# Reshaping a minibinder for the mercuric transport protein periplasmic component

The binder covers a patch of the mercuric transport protein periplasmic component made of one helix face and neighboring strand and loop residues. Alanines, an isoleucine and a phenylalanine offer nonpolar surface there, while lysines supply positive charge.

Target sequence: MKKLFASLALAAAVAPVWAATQTVTLAVPGMTCAACPITVKKALSKVEGVSKVDVGFEKREAVVTFDDTKASVQKLTKATADAGYPSSVKQ

Starting minibinder, 87 residues: SLSEKEKKKIAKKILKAGIKEVKKNAKNLKKIIAIATATITAIASLIDEDDQKDAKLAVKEVKKMKNPKKAEKTVVDVFRAIIDLLD

In silico complex, binder last:
Amino acid sequence: MKKLFASLALAAAVAPVWAATQTVTLAVPGMTCAACPITVKKALSKVEGVSKVDVGFEKREAVVTFDDTKASVQKLTKATADAGYPSSVKQ
Amino acid sequence: SLSEKEKKKIAKKILKAGIKEVKKNAKNLKKIIAIATATITAIASLIDEDDQKDAKLAVKEVKKMKNPKKAEKTVVDVFRAIIDLLD
Repeated sequence: MKKLFASLALAAAVAPVWAATQTVTLAVPGMTCAACPITVKKALSKVEGVSKVDVGFEKREAVVTFDDTKASVQKLTKATADAGYPSSVKQ
Repeated sequence: SLSEKEKKKIAKKILKAGIKEVKKNAKNLKKIIAIATATITAIASLIDEDDQKDAKLAVKEVKKMKNPKKAEKTVVDVFRAIIDLLD
């Protein structure tokens, strides 16, 4: 009926999946050397949809800004793990 | 003017030369630190600002080091990581 179709269409049309940019912080405890942050930055920057990577050596963290329609936390953590730097999302 | 690709190529050449100079001076901590600082300064205008920040932070960690053999290895590792970053 008219009310049912209008409600479903509006809900689908405003799906937040279109909100593109997300920022997450990854804990990267294996970054214990002066070169490590640069290697982690390269690994994260190669992920499609990543627009900014800020790697903090002292905190052992990477702050990643990405397009959530192209990238995901799982792709980011896989990329650092494949480079030899297992990581996890910080809340 | 230089393209971004040409700037990266020149920066990689300077970094490779810096690796050679650090290895030639592997027993002299003061020279290792000076070469690291001068090399990163020389490439600063050839790389983007985020990469400049990361390279300078790595050199700051090298400046805290007291062992010439560890400093030499660390500088070589840092320079190779920057070369890989620019690829």

Every structure and binding outcome described here is computed, and none has been measured.

At the start, the binder's helix 3 makes salt bridges from D50 to target K52, from D51 and D54 to target K41, and from K53 to the target's own D54. Further along, binder A58 meets target A34, and binder E61 lies against target F57. On the binder's helix 4, V78 covers target A34 and A35, while A81, I82 and L85 gather around target I38, and D84 engages target K42.

Each step mutates the baseline, the best design so far, and is compared with it. Mutations always refer to the binder.

## K53H and D77L

What happens when K53H and D77L replace two charged residues? Predicted affinity falls sharply. Binder K53 had paired with target D54, and binder D77 had grazed target A35, but the variant cannot be placed reliably. Histidine, shorter and mostly uncharged, may give up the salt bridge, though either mutation could be responsible.

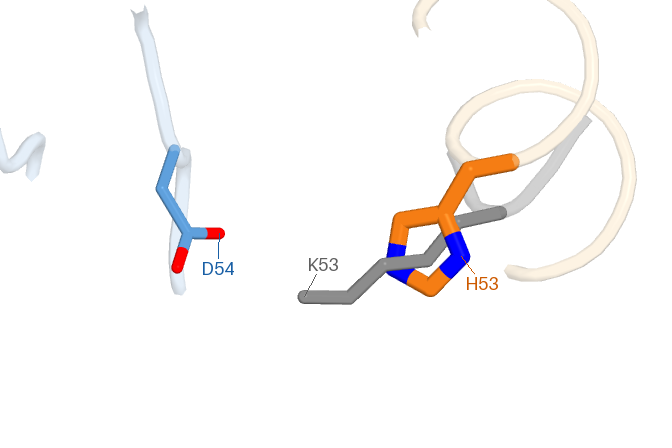
K53H beside target D54, with the old side chain in gray, the new one in orange and the target residue in blue. Throughout, dashed lines are the polar contacts of just the one model drawn; the description keeps to bonds found in a majority of the models.

## D54P and L85F

How does the binder respond to D54P with L85F? The pair is predicted to be strongly deleterious. Binder D54 had bridged to target K41, and binder L85 had rested on target I38, K41 and K42. No trustworthy complex emerges now. Proline may disrupt helix 3, and a rigid phenyl ring may fit poorly in leucine's place.

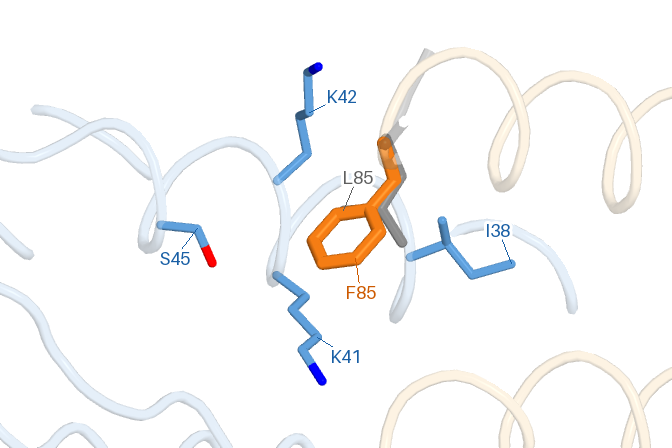
L85F with target I38, K41, K42 and S45.

## D54E and A58R

What do longer side chains on helix 3, D54E and A58R, bring? This variant comes out far behind in the prediction, and its position on the target is uncertain. Glutamate keeps the charge that paired with target K41 but alters its reach. Arginine puts bulk and positive charge where alanine sat against target A34, a plausible but unisolated cause.

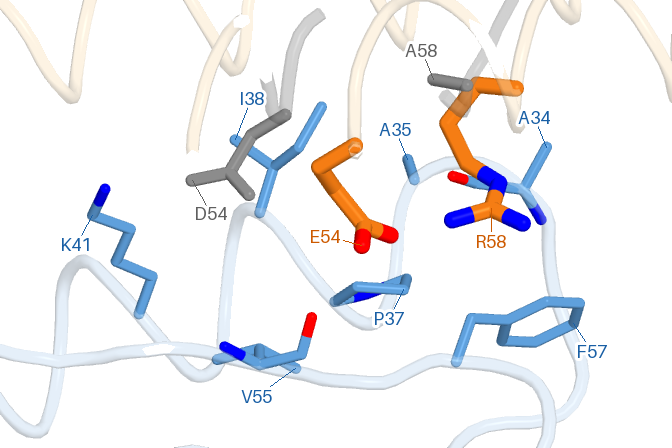
A58R and D54E among target A34, I38, K41, F57 and their neighbors.

## L57T

Does L57T, alone on helix 3, make a difference? Predicted affinity rises, and the mutation joins the baseline. Leucine had no lasting contact with the target, whereas threonine brushes target F57 and E58. A smaller, more polar residue may suit this edge of the interface, although such light contact is only a partial explanation.

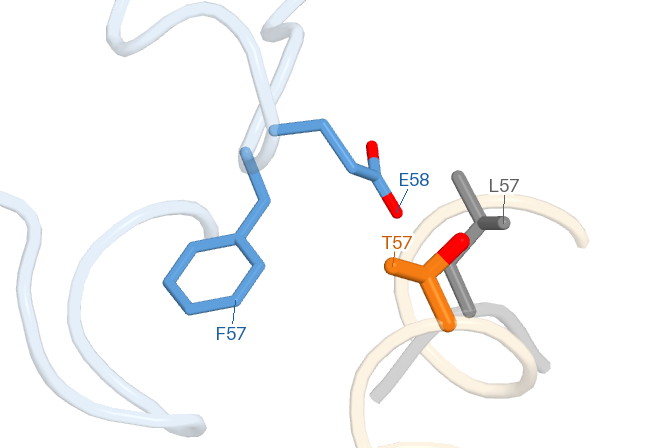
L57T near target F57 and E58.

## M65E and I82L

What follows from M65E in a loop and I82L on helix 4? The combination is predicted to be beneficial, and both are carried forward. Binder position 65 stays clear of the target, and leucine at 82 presses on target I38 as isoleucine did. Leucine generally favors helices more, and glutamate suits exposed loops, but the contacts do not reveal which matters.

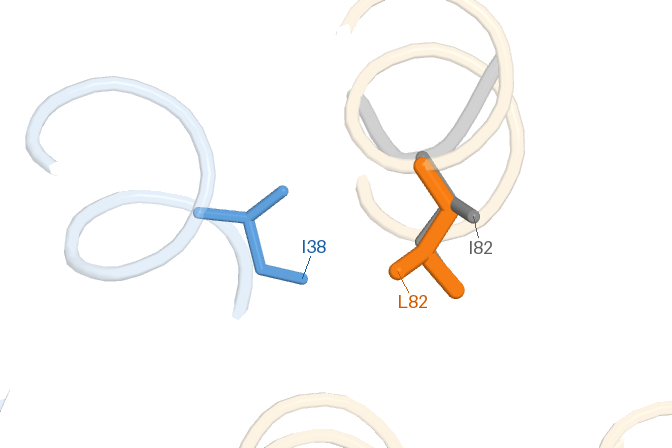
I82L against target I38.

## D48E

How much does the extra methylene of D48E matter? It is predicted to be about neutral, so the baseline keeps D48. Neither acid makes a steady contact with the target from this loop, and the charge is conserved, which probably explains the indifference.

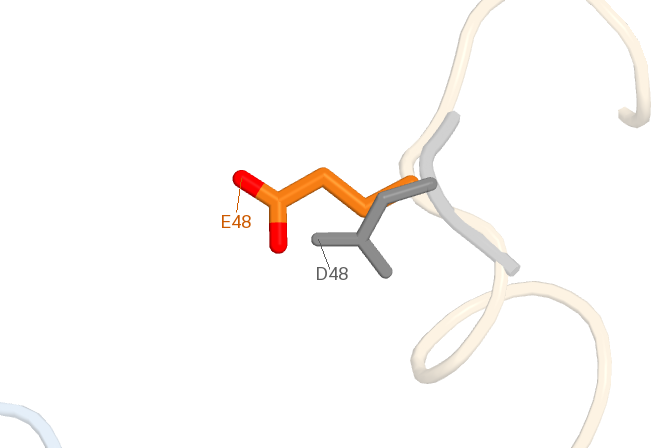
D48E, with no target residue near enough to draw.

## D51L and A58R

Where does pairing D51L with A58R lead? Predicted affinity is much lower, with no dependable binding arrangement. Leucine cannot make the salt bridge that binder D51 formed with target K41, and arginine replaces an alanine lying just within reach of target A34 and I38. Both mutations make the binder more positive, which may be unwelcome opposite lysines.

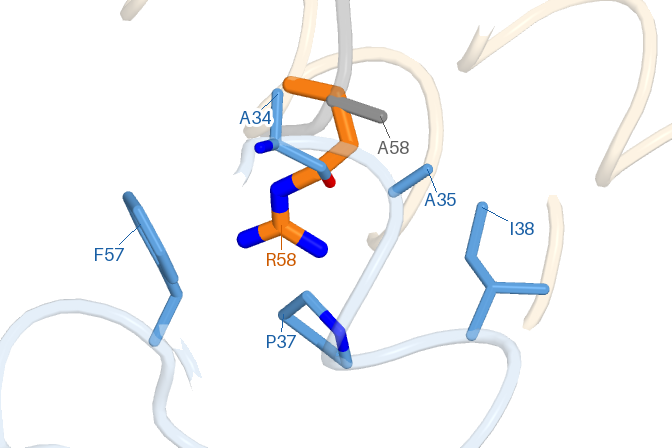
A58R with target A34, A35, P37, I38 and F57.

## D51A and A81T

What if D51A trims one side chain while A81T enlarges another? The design drops far behind in the prediction, and its new contacts cannot be read with confidence. Alanine removes the carboxylate that faced target K41. Threonine brings a hydroxyl and a branch to where binder A81 met target I38. Lost charge pairing or crowding could each account for the result.

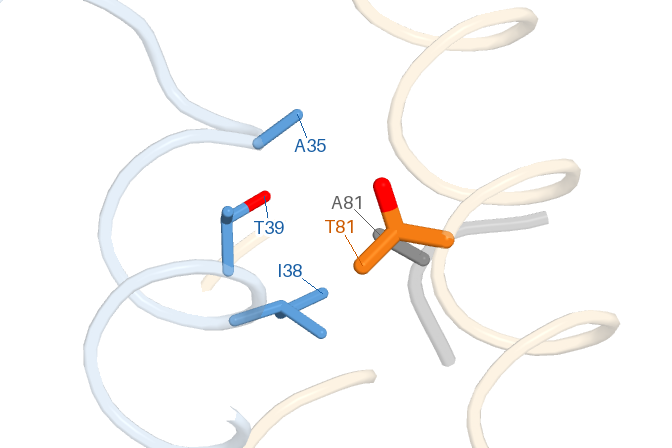
A81T beside target A35, I38 and T39.

## D77L and A81L

How do two new leucines on helix 4, D77L and A81L, fare? They are predicted to be highly deleterious. Binder L77 now rests on target A35, which aspartate only grazed, and binder L81 still meets target I38. Elsewhere, binder V78 leaves target A34, binder D84 trades its backbone hydrogen bond to target K42 for a salt bridge, and binder K53 gains a hydrogen bond to the backbone of target V55. The added bulk may shift how the binder sits, so new nonpolar contact need not mean a better fit.

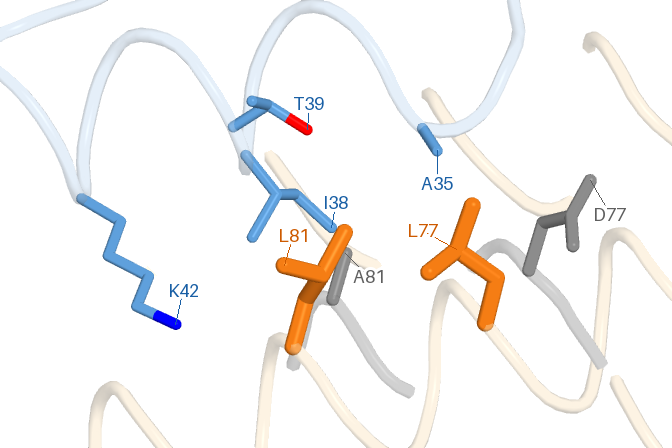
A81L and D77L facing target A35, I38, T39 and K42.

## K60Y and L85D

What is the effect of K60Y together with L85D? Predicted affinity falls steeply, and the complex is left ill defined. Binder K60 had no regular partner on the target, but binder L85 lay across target I38, K41 and K42. Aspartate might seem a match for lysines, yet their stems, like isoleucine, are hydrocarbon. Losing that nonpolar contact is the likelier cause, though K60Y is not excluded.

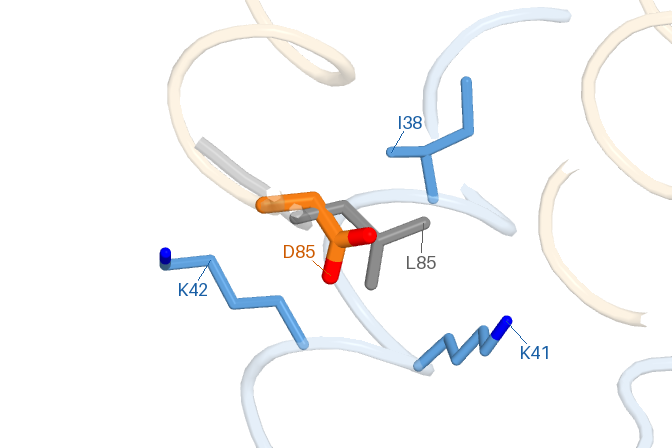
L85D with target I38, K41 and K42.

## D54G and T57L

What comes of D54G combined with the reversal T57L? Predicted affinity is far lower. Glycine loses both the packing and the salt bridge with target K41, and leucine loses threonine's light touch on target F57. Binder K53 also parts from target D54. Glycine may loosen helix 3, while the reversal undoes an earlier predicted gain.

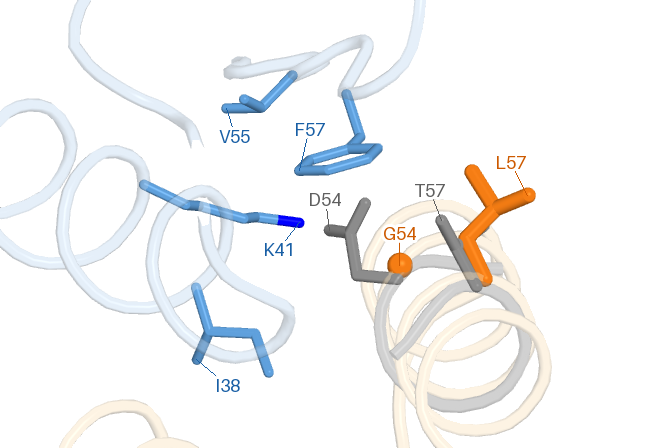
D54G and T57L opposite target I38, K41, V55 and F57.

## D51A and T57L

And if T57L accompanies D51A instead? This pair also comes out far behind in the prediction, without a credible placement on the target. It removes the acid that bridged to target K41 and the threonine that skimmed target F57. Every variant lacking binder D51 has fared badly, suggesting that its charge matters, although each carried a second mutation.

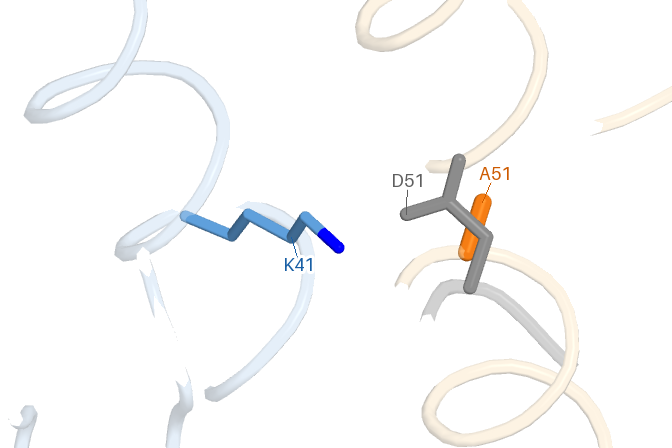
D51A beside target K41.

## T41D

What does T41D do on the binder's helix 2? It is predicted to be deleterious, and the baseline keeps threonine. Neither residue holds a contact with the target, so the interface offers no explanation. Aspartate may unsettle the binder's own fold.

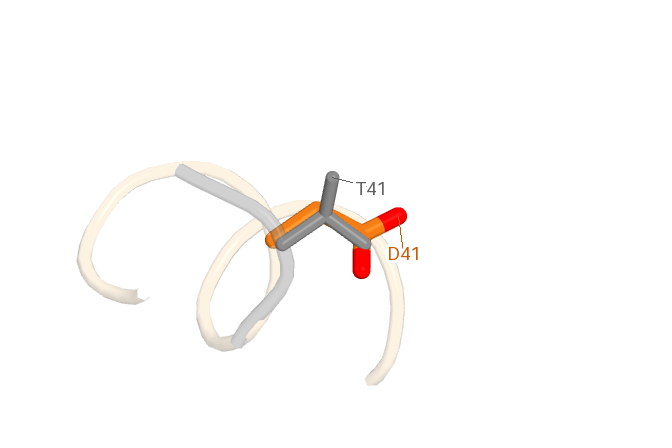
T41D, with no target residue within drawing range.

## A58M and E61W

How are the larger side chains of A58M and E61W received? Predicted affinity falls a long way, and no clear binding geometry remains. Binder A58 had lightly touched target A34 and I38, while binder E61 lay against target A34 and F57. Methionine and tryptophan suit nonpolar surfaces in principle, but there may be too little room here.

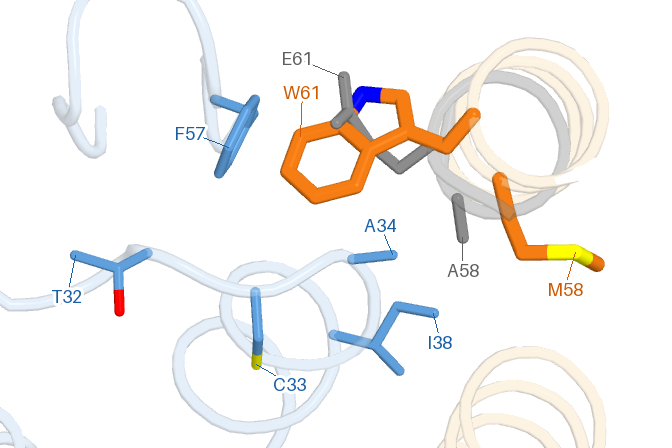
E61W and A58M near target T32, C33, A34, I38 and F57.

## A81W and D87Q

What results from A81W with D87Q at the binder's tail? The pair is predicted to be severely deleterious, leaving the new contacts uncertain. Binder D87 had only grazed target K42, whereas binder A81 sat directly on target I38. Tryptophan probably crowds that spot, in keeping with the other variants that enlarge this alanine.

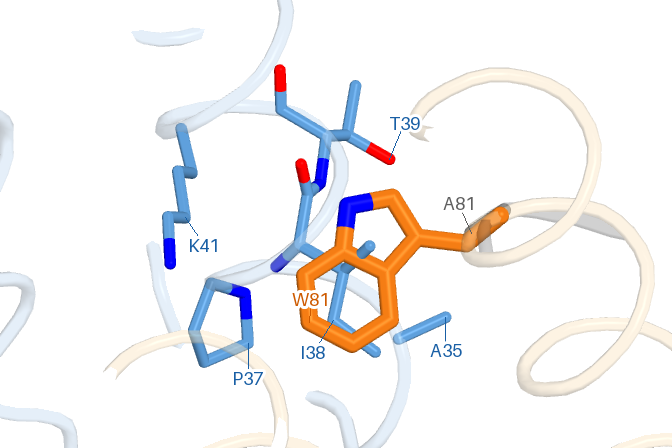
A81W laid onto the earlier design's pose, with target A35, P37, I38, T39 and K41.

## V62I

Does the one added carbon of V62I register? Predicted affinity is higher, and I62 enters the baseline. Neither valine nor isoleucine touches the target consistently at this step, so the contacts leave the gain unexplained. Isoleucine may support helix 3 better within the binder.

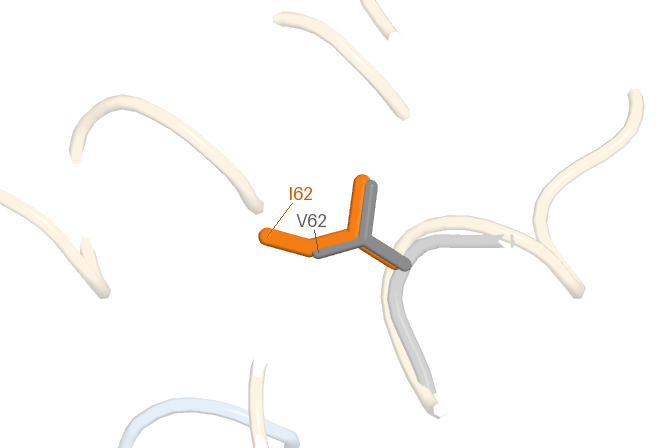
V62I, with no target residue close enough to show.

## D54L and T74E

What happens when D54L removes one acid and T74E adds another? The variant comes out ahead in the prediction, and both mutations are kept. Binder L54 lies against target K41 in place of the salt bridge, while position 74 gives up a faint contact with target A34. Binder A58 and I62 now settle onto that alanine, and binder K53 loses its bridge to target D54. Leucine may cover the stem of target K41 while binder D51 still pairs with its charge, but neither mutation can be credited alone.

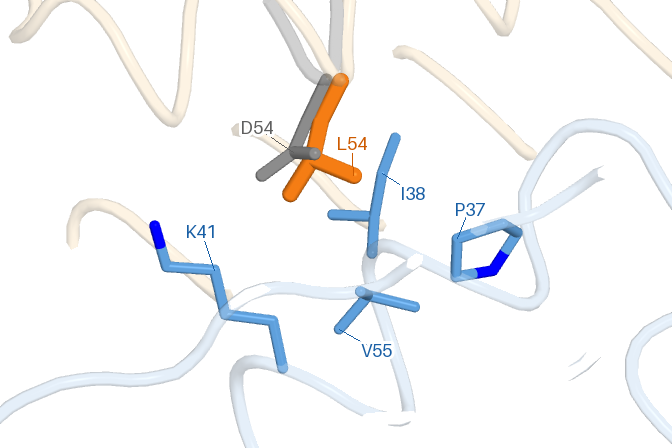
D54L with target P37, I38, K41 and V55.

## The resulting design

The best design carries D54L, L57T, V62I, M65E, T74E and I82L. Its predicted affinity is far higher than that of the starting binder, and its interface is modelled with confidence.

Final sequence: SLSEKEKKKIAKKILKAGIKEVKKNAKNLKKIIAIATATITAIASLIDEDDQKLAKTAVKEIKKEKNPKKAEKEVVDVFRALIDLLD

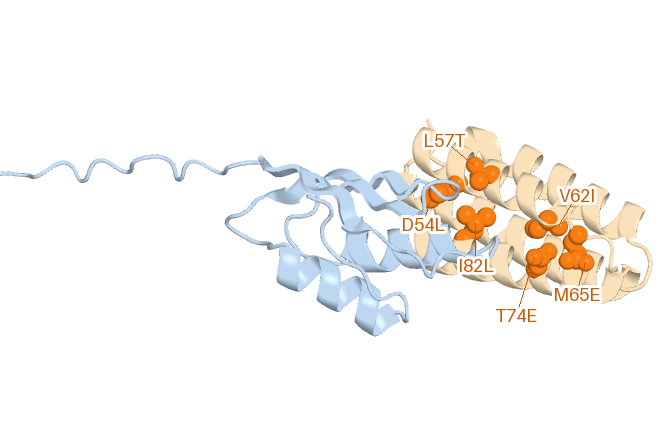
The whole final complex, with the target in pale blue, the binder in pale orange and side chains that differ from the start as orange spheres.

## What this target wants from a binder

The predictions favor close nonpolar packing from the binder's helix 4: A81, L82 and L85 around target I38, and V78 over target A34 and A35. They favor acids facing the lysines, with binder D50 at target K52, D51 at target K41 and D84 at target K42. Not every salt bridge is needed. The best design does without the one from binder K53, and uses leucine at binder position 54 to pack against target K41.

Further along helix 3, the favored arrangement sets a small A58 and a nonpolar I62 against target A34, a modest polar T57 against target F57, and E61 across both.

The predictions discourage enlarging binder A58 or A81, removing the acid at 51, placing proline or glycine at 54, and exchanging L85 for aspartate or phenylalanine. Those cautions are inferred from paired mutations, whereas aspartate at binder position 41, away from the interface, is disfavored on its own.